Q: How can a nanobody grip a surface where greasy side chains sit among charged ones and exposed backbone? The target is a CYTH domain-containing protein from the Parcubacteria group.

Target sequence: MIEKLVRGSEFVGEVKLDDVYYDTPDFVLMKQDKYLRRRNGQFEFKVSTELVINAPIAHYRELTSDGEIREELGLGRGDFEQTVKKAGYKPMVPIKTLRKKYKEGDFNIDIDSADFGHDVAEVELMVEKEEEVQEAVGRIKQFAFSKGFGGKSEEGIRGKVIEYLYRKNHAVYEEIVESWKRLEAAHLRSN

Starting nanobody: QVQLQESGGGLVQAGGSLRLSCAASGSIFRFNLMGWYRQAPGKQRELVAHSFSNGGTDYADSVKGRFTISRDNAKNTVYLQMNSLKPEDTAVYYCNAYLFNPSLGFYDYWGQGTQVTVSS

This is the structural model for those sequences.
Amino acid sequence: MIEKLVRGSEFVGEVKLDDVYYDTPDFVLMKQDKYLRRRNGQFEFKVSTELVINAPIAHYRELTSDGEIREELGLGRGDFEQTVKKAGYKPMVPIKTLRKKYKEGDFNIDIDSADFGHDVAEVELMVEKEEEVQEAVGRIKQFAFSKGFGGKSEEGIRGKVIEYLYRKNHAVYEEIVESWKRLEAAHLRSN
Amino acid sequence: QVQLQESGGGLVQAGGSLRLSCAASGSIFRFNLMGWYRQAPGKQRELVAHSFSNGGTDYADSVKGRFTISRDNAKNTVYLQMNSLKPEDTAVYYCNAYLFNPSLGFYDYWGQGTQVTVSS
């Protein structure tokens, strides 16, 4: 199925991703569509510059330095991992991924095989200007369609973290989605 | 679960107009992309028009100037105004809604299609 997407694409390489997502036991970060991740030993923090549900396109700021993350989360000084844990963030979602990378023209294609049995494809098109982002989404859609994807409705393929929770902690998955629904409703009222 | 329901298809004489509607139900999330595709007998399904969530639009060359896509984000509904219809516009028209969000995942939804027939 996914092999159709990369038929004719150039294989670029393979990487292993060892991800652990940190959150409070109540998942306060993911309920706000925020993600604190330790990937191959390095912390990263994805934060929406606007609420994802209300934005016309999801806008994420990725913080990859300890200083930026410390400032954003209001963490104290000292050893970074210790300050993260002291603030109540614990390793909650561990995912190991084998990522196969492909290229076709301007498209970058990642085929992720997660250790809990979820395969996800990501198609990316690099753009130089913000106004090109919407056109790029349409081009990615047409690329997938030309490879035989689409044409009938199916249940969507969840991203790795959300699918992990869907399978491994469904009650938390439902709480997170319900939180997102409330955020979307609040933004519709303010528009 | 998300469902897309098309309406407004039918039989029309060349030069006439039709307006297609597609309502998405079962989702409270706004889609990144809503649009229309069409498929004539024996041909591959092709893009007709896209409406992006920021108000931008994109059209196939064969319909530019004749078709207008519009969108009501509050209702998750997309419309296609088709003017100056030609026999070559005869096809099944499919509504499509696309949600791509790194947090929510990849979701691609399609309607069951509505027939548009343009007689000469």

A: It has to cover nonpolar patches while giving buried polar groups partners to replace the water they lose. Every structure and binding effect discussed here is computed rather than measured. Substitutions are always in the binder, and numbering runs sequentially along each chain, not by an antibody scheme.

Q: What does F29G do in CDR1?

A: Predicted binding is reduced. F29 rests against target I53 and W180, and glycine leaves no side chain to cover them. That may explain the loss, though the candidate has no reliable pose.

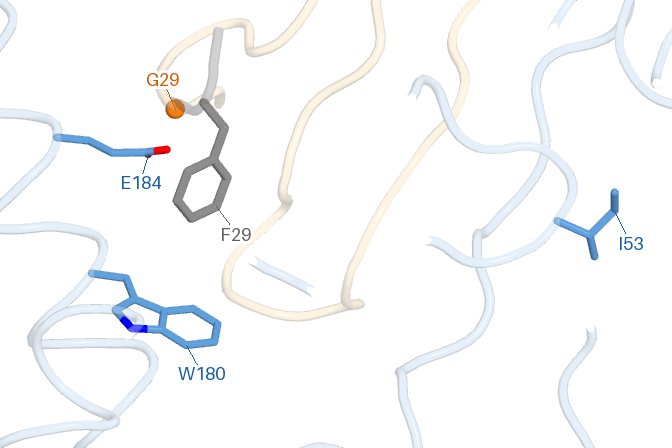
F29G beside target I53, W180 and E184, with the old side chain in gray, the new residue in orange and the target in blue. Each close-up shows one of several predicted models, with close polar atoms joined by dashes; a bond that most other predictions lack is treated as absent in the text.

Q: And F106L, in CDR3?

A: The calculation disfavors it. F106 forms a backbone hydrogen bond with target I157. Leucine could do the same, so side-chain fit may matter, but its placement is uncertain.

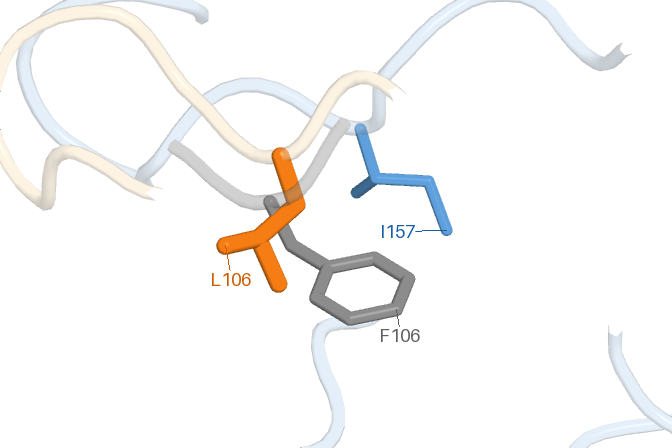
F106L beside target I157.

Q: What about L33E, in CDR1?

A: It is predicted to be harmful. L33 lies against target K141. An acid might seem a natural partner, but lysine has a long hydrocarbon stem that leucine probably suits better. No dependable pose shows where the glutamate goes.

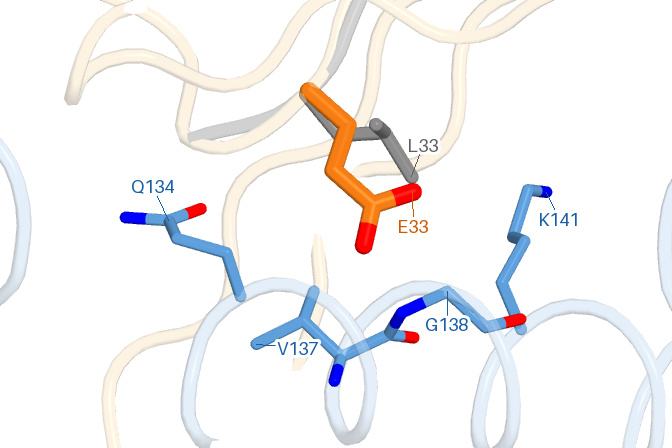
L33E laid onto the earlier pose, with target Q134, V137, G138 and K141.

Q: How does L104I+D108A fare?

A: Predicted binding falls, and the binding geometry is unclear. In the starting CDR3, L104 touches target W180 and D108 forms a salt bridge with target K141. Either the altered branching or the missing charge could be responsible.

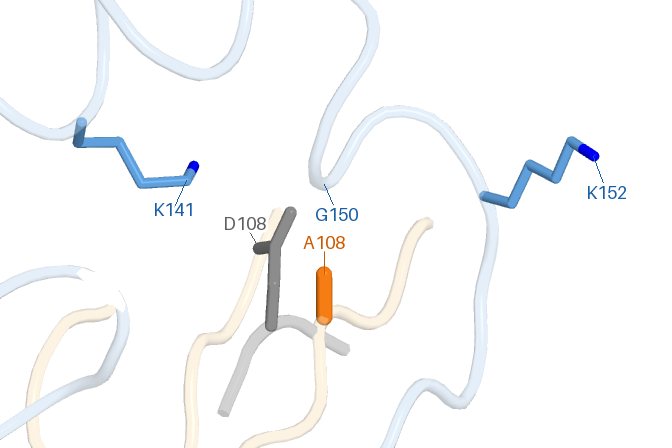
D108A with target K141, G150 and K152.

Q: What happens with Y98F?

A: Predicted binding improves, making this candidate the current lead. Y98, in CDR3, contacts target V137 and K141, and phenylalanine keeps the K141 contact. Removing the hydroxyl may spare the cost of burying a polar group against this helix.

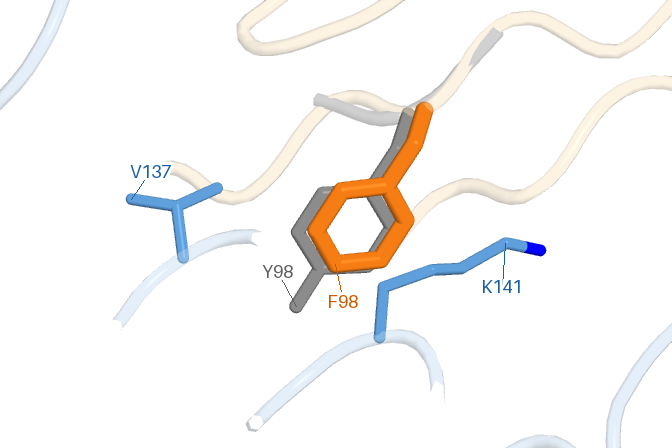
Y98F with target V137 and K141.

Q: And D108V on that background?

A: It is strongly disfavored by the calculation, with no trustworthy pose. D108 bridges to target K141 and pairs its backbone with target E155, despite sitting near that residue's negative charge. Valine removes both attraction and repulsion, and the attraction appears to matter more.

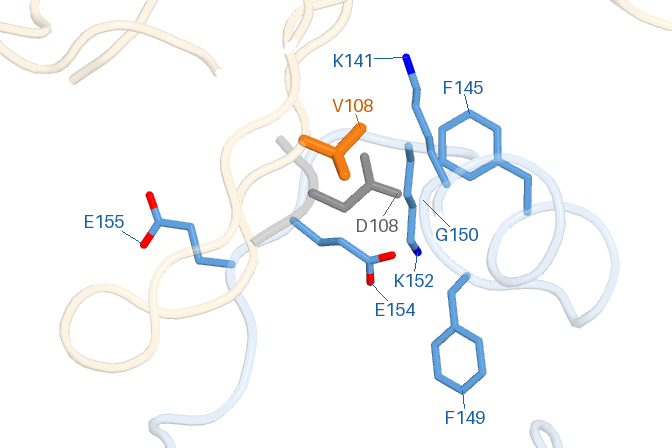
D108V with target K141, F149, G150 and E155.

Q: Does R30K make a difference?

A: It reduces predicted binding. The backbone of R30, in CDR1, hydrogen-bonds to target E184, whereas lysine bonds to target N54. Binder F29, S53 and S103 also lose contacts with target K181, P56 and Y35, respectively, so conserving charge does not conserve the interface.

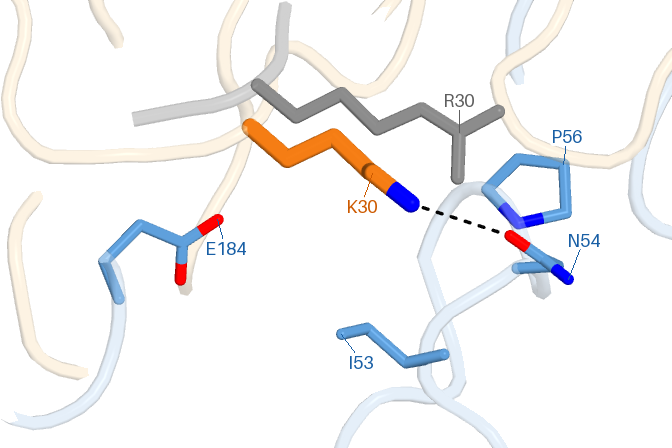
R30K with target I53, N54, P56 and E184.

Q: What about L33D?

A: Predicted binding drops sharply, and the nanobody cannot be placed with confidence. Aspartate replaces the leucine lying against target K141. Both acids fare poorly here, suggesting that this spot prefers nonpolar contact.

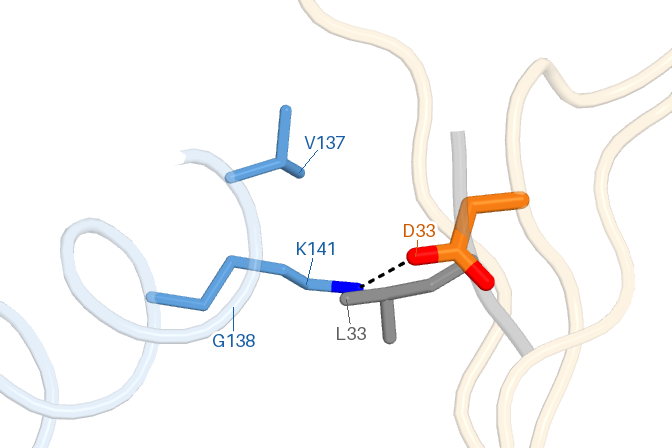
L33D with target V137, G138 and K141.

Q: How does D108H do?

A: It is predicted to be very harmful, leaving the pose unresolved. Histidine is polar, but like alanine and valine it lacks the negative charge that pairs with target K141, a plausible common cause.

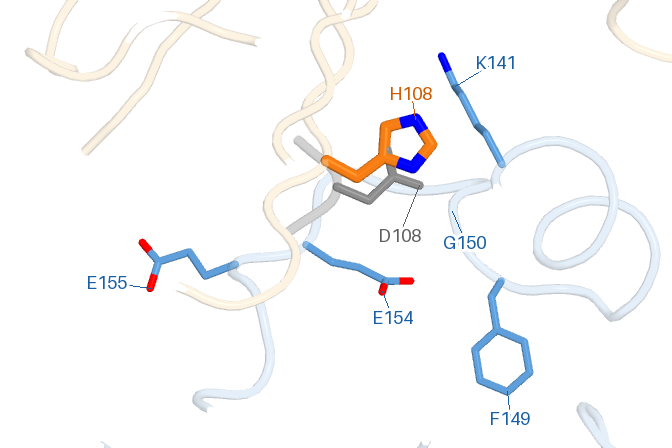
D108H with target K141, F149, E154 and E155.

Q: And F106I?

A: The calculation disfavors it. The backbone bond to target I157 survives, while binder P102 gains a contact with target A58 and binder D108 a backbone bond with target E154. These contacts do not explain the decline.

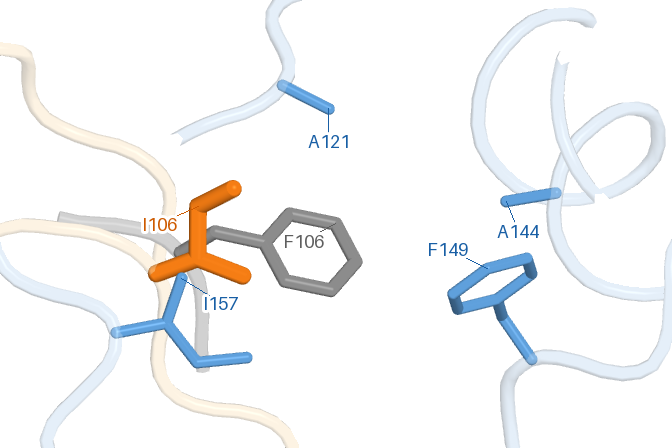
F106I with target A121, A144, F149 and I157.

Q: What comes of L33Y+G105R?

A: Predicted binding is greatly reduced, and no convincing pose emerges. L33 meets target K141, while G105 only grazes target I157, R158 and G159. Both replacements add bulk, and arginine may repel target R158, but their effects cannot be separated.

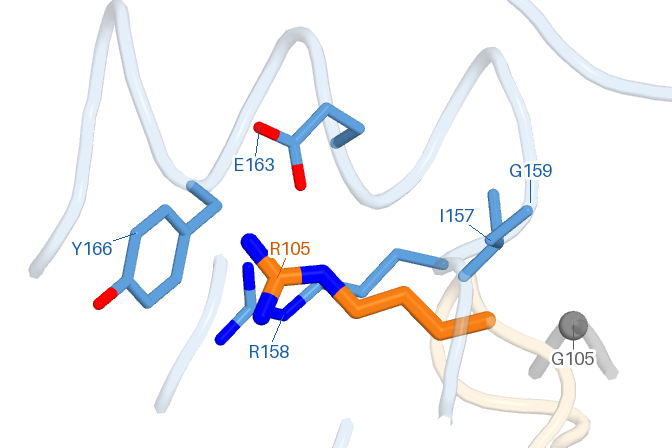
G105R laid onto the earlier pose, with target I157, R158 and G159.

Q: What about I28G+N101R?

A: Predicted binding is greatly improved, and this becomes the current lead. In CDR3, position 101 trades a hydrogen bond to the backbone of target I53 for a salt bridge with target E184. In CDR1, glycine gives up most of I28's contact with target K181.

Binder P102, F106 and Y107 gain contacts with target A58, A144 and R158, respectively, while binder S53 leaves target P56. The salt bridge is an appealing explanation, but neither substitution appears alone.

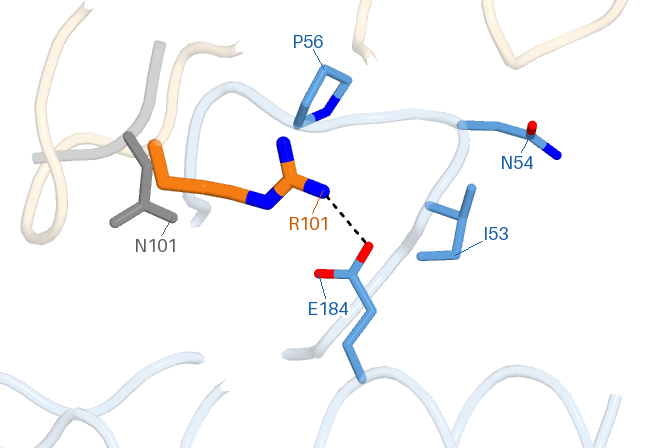
N101R with target I53, N54, P56 and E184.

Q: And the reversions F98Y+R101N?

A: Together they are predicted to be harmful. Tyrosine still touches target V137 and K141, but asparagine exchanges the bridge to target E184 for contacts with target I53. Binder F29 likewise loses E184 and gains I53, and binder L33 and Y37 lose target K141. Either reversion could contribute.

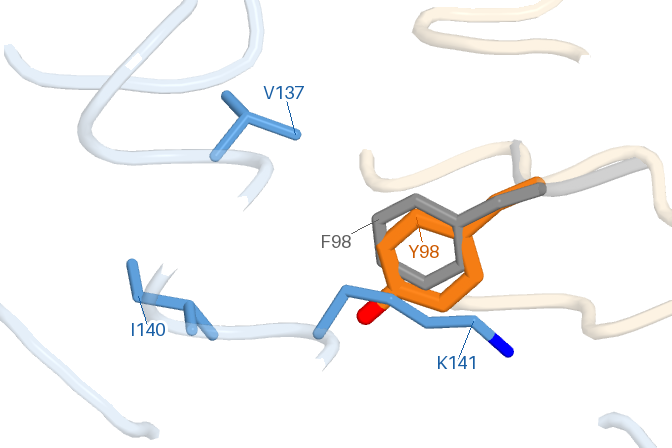
F98Y with target V137, I140 and K141.

Q: What does F106M do?

A: It is favored by the calculation and joins the current lead. Methionine keeps phenylalanine's contacts with target A144 and F149 and the backbone bond to target I157. Binder D108 gains contacts with target F149 and G150. Framework W110 gains a hydrogen bond to target G150, losing its backbone bond to target S153 and its contact with target K152. A flexible, unbranched chain may fit here in a way that leucine and isoleucine cannot, although those candidates have different backgrounds.

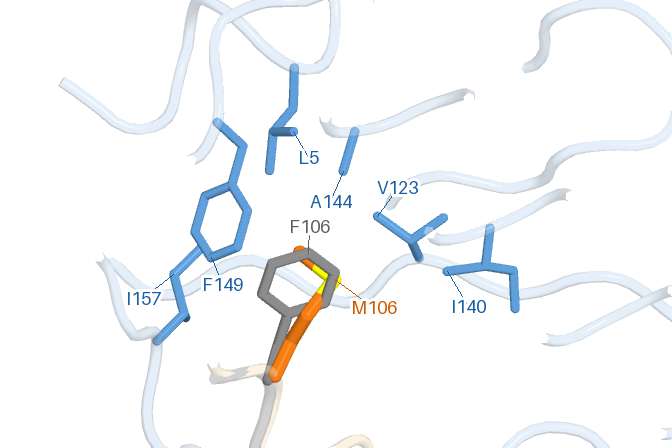
F106M with target V123, I140, A144, F149 and I157.

Q: How about R30H+G105L?

A: Predicted binding falls steeply. Histidine keeps the contact with target L188 but loses the backbone bond to target E184. Leucine reaches target R158, while binder Y107 loses that contact, perhaps through crowding. Binder S103 and M106 also lose target W180 and A144, respectively, despite some gains by the framework. Neither substitution can be singled out.

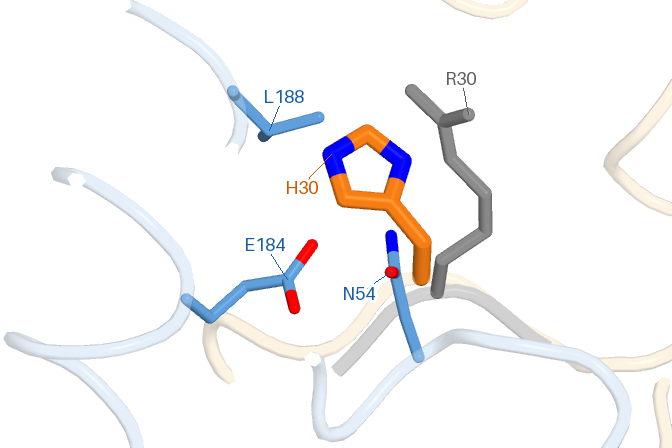
R30H with target N54, E184 and L188.

Q: And S103D+L104V?

A: The calculation strongly disfavors the pair and gives no reliable pose. S103 hydrogen-bonds to target D33 and Y35, while L104 touches target W180 and pairs its backbone with target G159. Aspartate could repel target D33, and the shorter valine could cover the tryptophan less well.

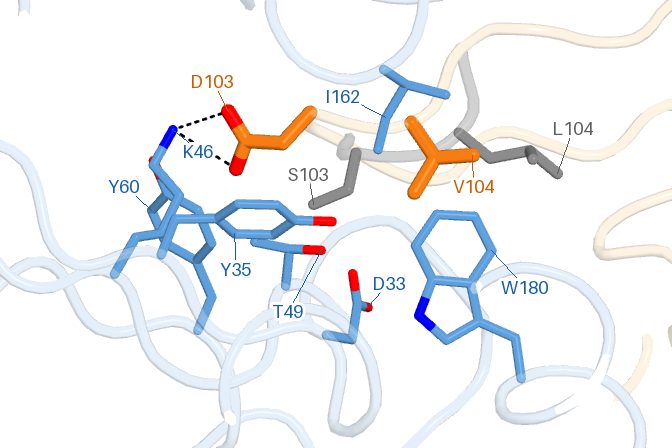
S103D+L104V with target D33, Y35, Y60, I162 and W180.

Q: What happens with F100L?

A: It is predicted to be helpful and is carried into the current lead. F100, in CDR3, touches target P56 and I140. Leucine keeps only I140, while framework R45 gains target F145. The smaller side chain may let the loop settle more comfortably.

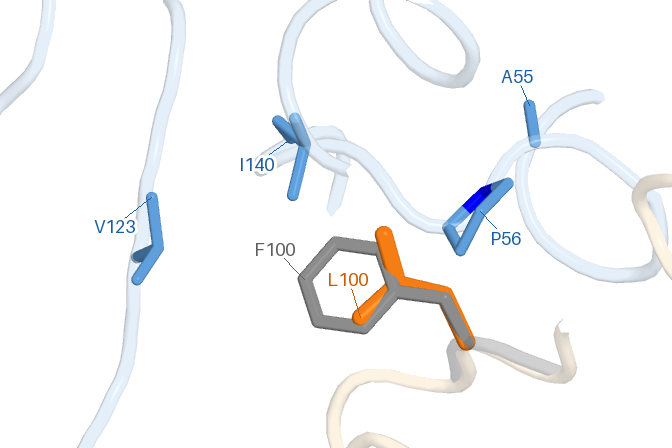
F100L with target A55, P56, V123 and I140.

Q: And F98Y by itself?

A: Predicted binding is greatly reduced, so phenylalanine stays. The ring still meets target V137 and K141, but binder N32, L100 and M106 lose target V137, I140 and A144, respectively, although binder R45 gains a contact with target G151. The hydroxyl seems to disturb neighboring packing along the helix.

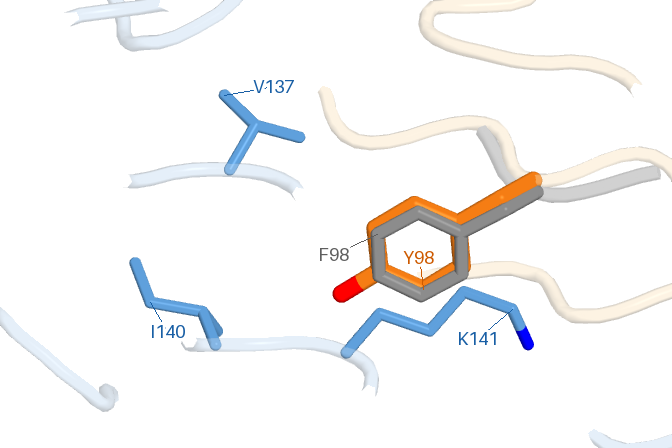
F98Y with target V137, I140 and K141.

Q: Which design comes out best overall?

A: The one carrying I28G+Y98F+F100L+N101R+F106M. Its predicted binding is far better than the starting nanobody's, and its interface is modelled with confidence.

Its sequence is: QVQLQESGGGLVQAGGSLRLSCAASGSGFRFNLMGWYRQAPGKQRELVAHSFSNGGTDYADSVKGRFTISRDNAKNTVYLQMNSLKPEDTAVYYCNAFLLRPSLGMYDYWGQGTQVTVSS

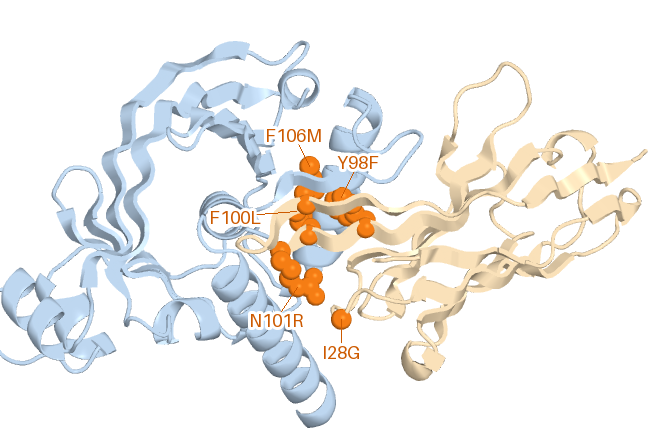
The final complex, with the target pale blue, the binder pale orange and the side chains that differ from the start as orange spheres.

Q: What does this target want from a binder?

A: The predictions favor nonpolar side chains along the target helix bearing V137, I140, K141 and A144: leucine at binder positions 33 and 100, phenylalanine at 98 and methionine at 106. They also favor specific charge pairs, with binder D108 facing target K141 and, less cleanly established, binder R101 facing target E184.

In the best model, binder F29 and L104 cover target W180, binder R30 reaches target E184 and L188, and the small, polar S103 bonds to target D33, Y35 and Y60. The CDR3 backbone pairs with target E155, I157 and G159, while framework Y37, R45 and W110 surround target F145.

The predictions argue against acids at binder position 33, a hydroxyl on the ring at 98, leucine or isoleucine at 106, lysine at 30, and removing the ring at 29 or the charge at 108. Bulk at 105 and an acid at 103 also look unfavorable, though that evidence comes only from paired substitutions.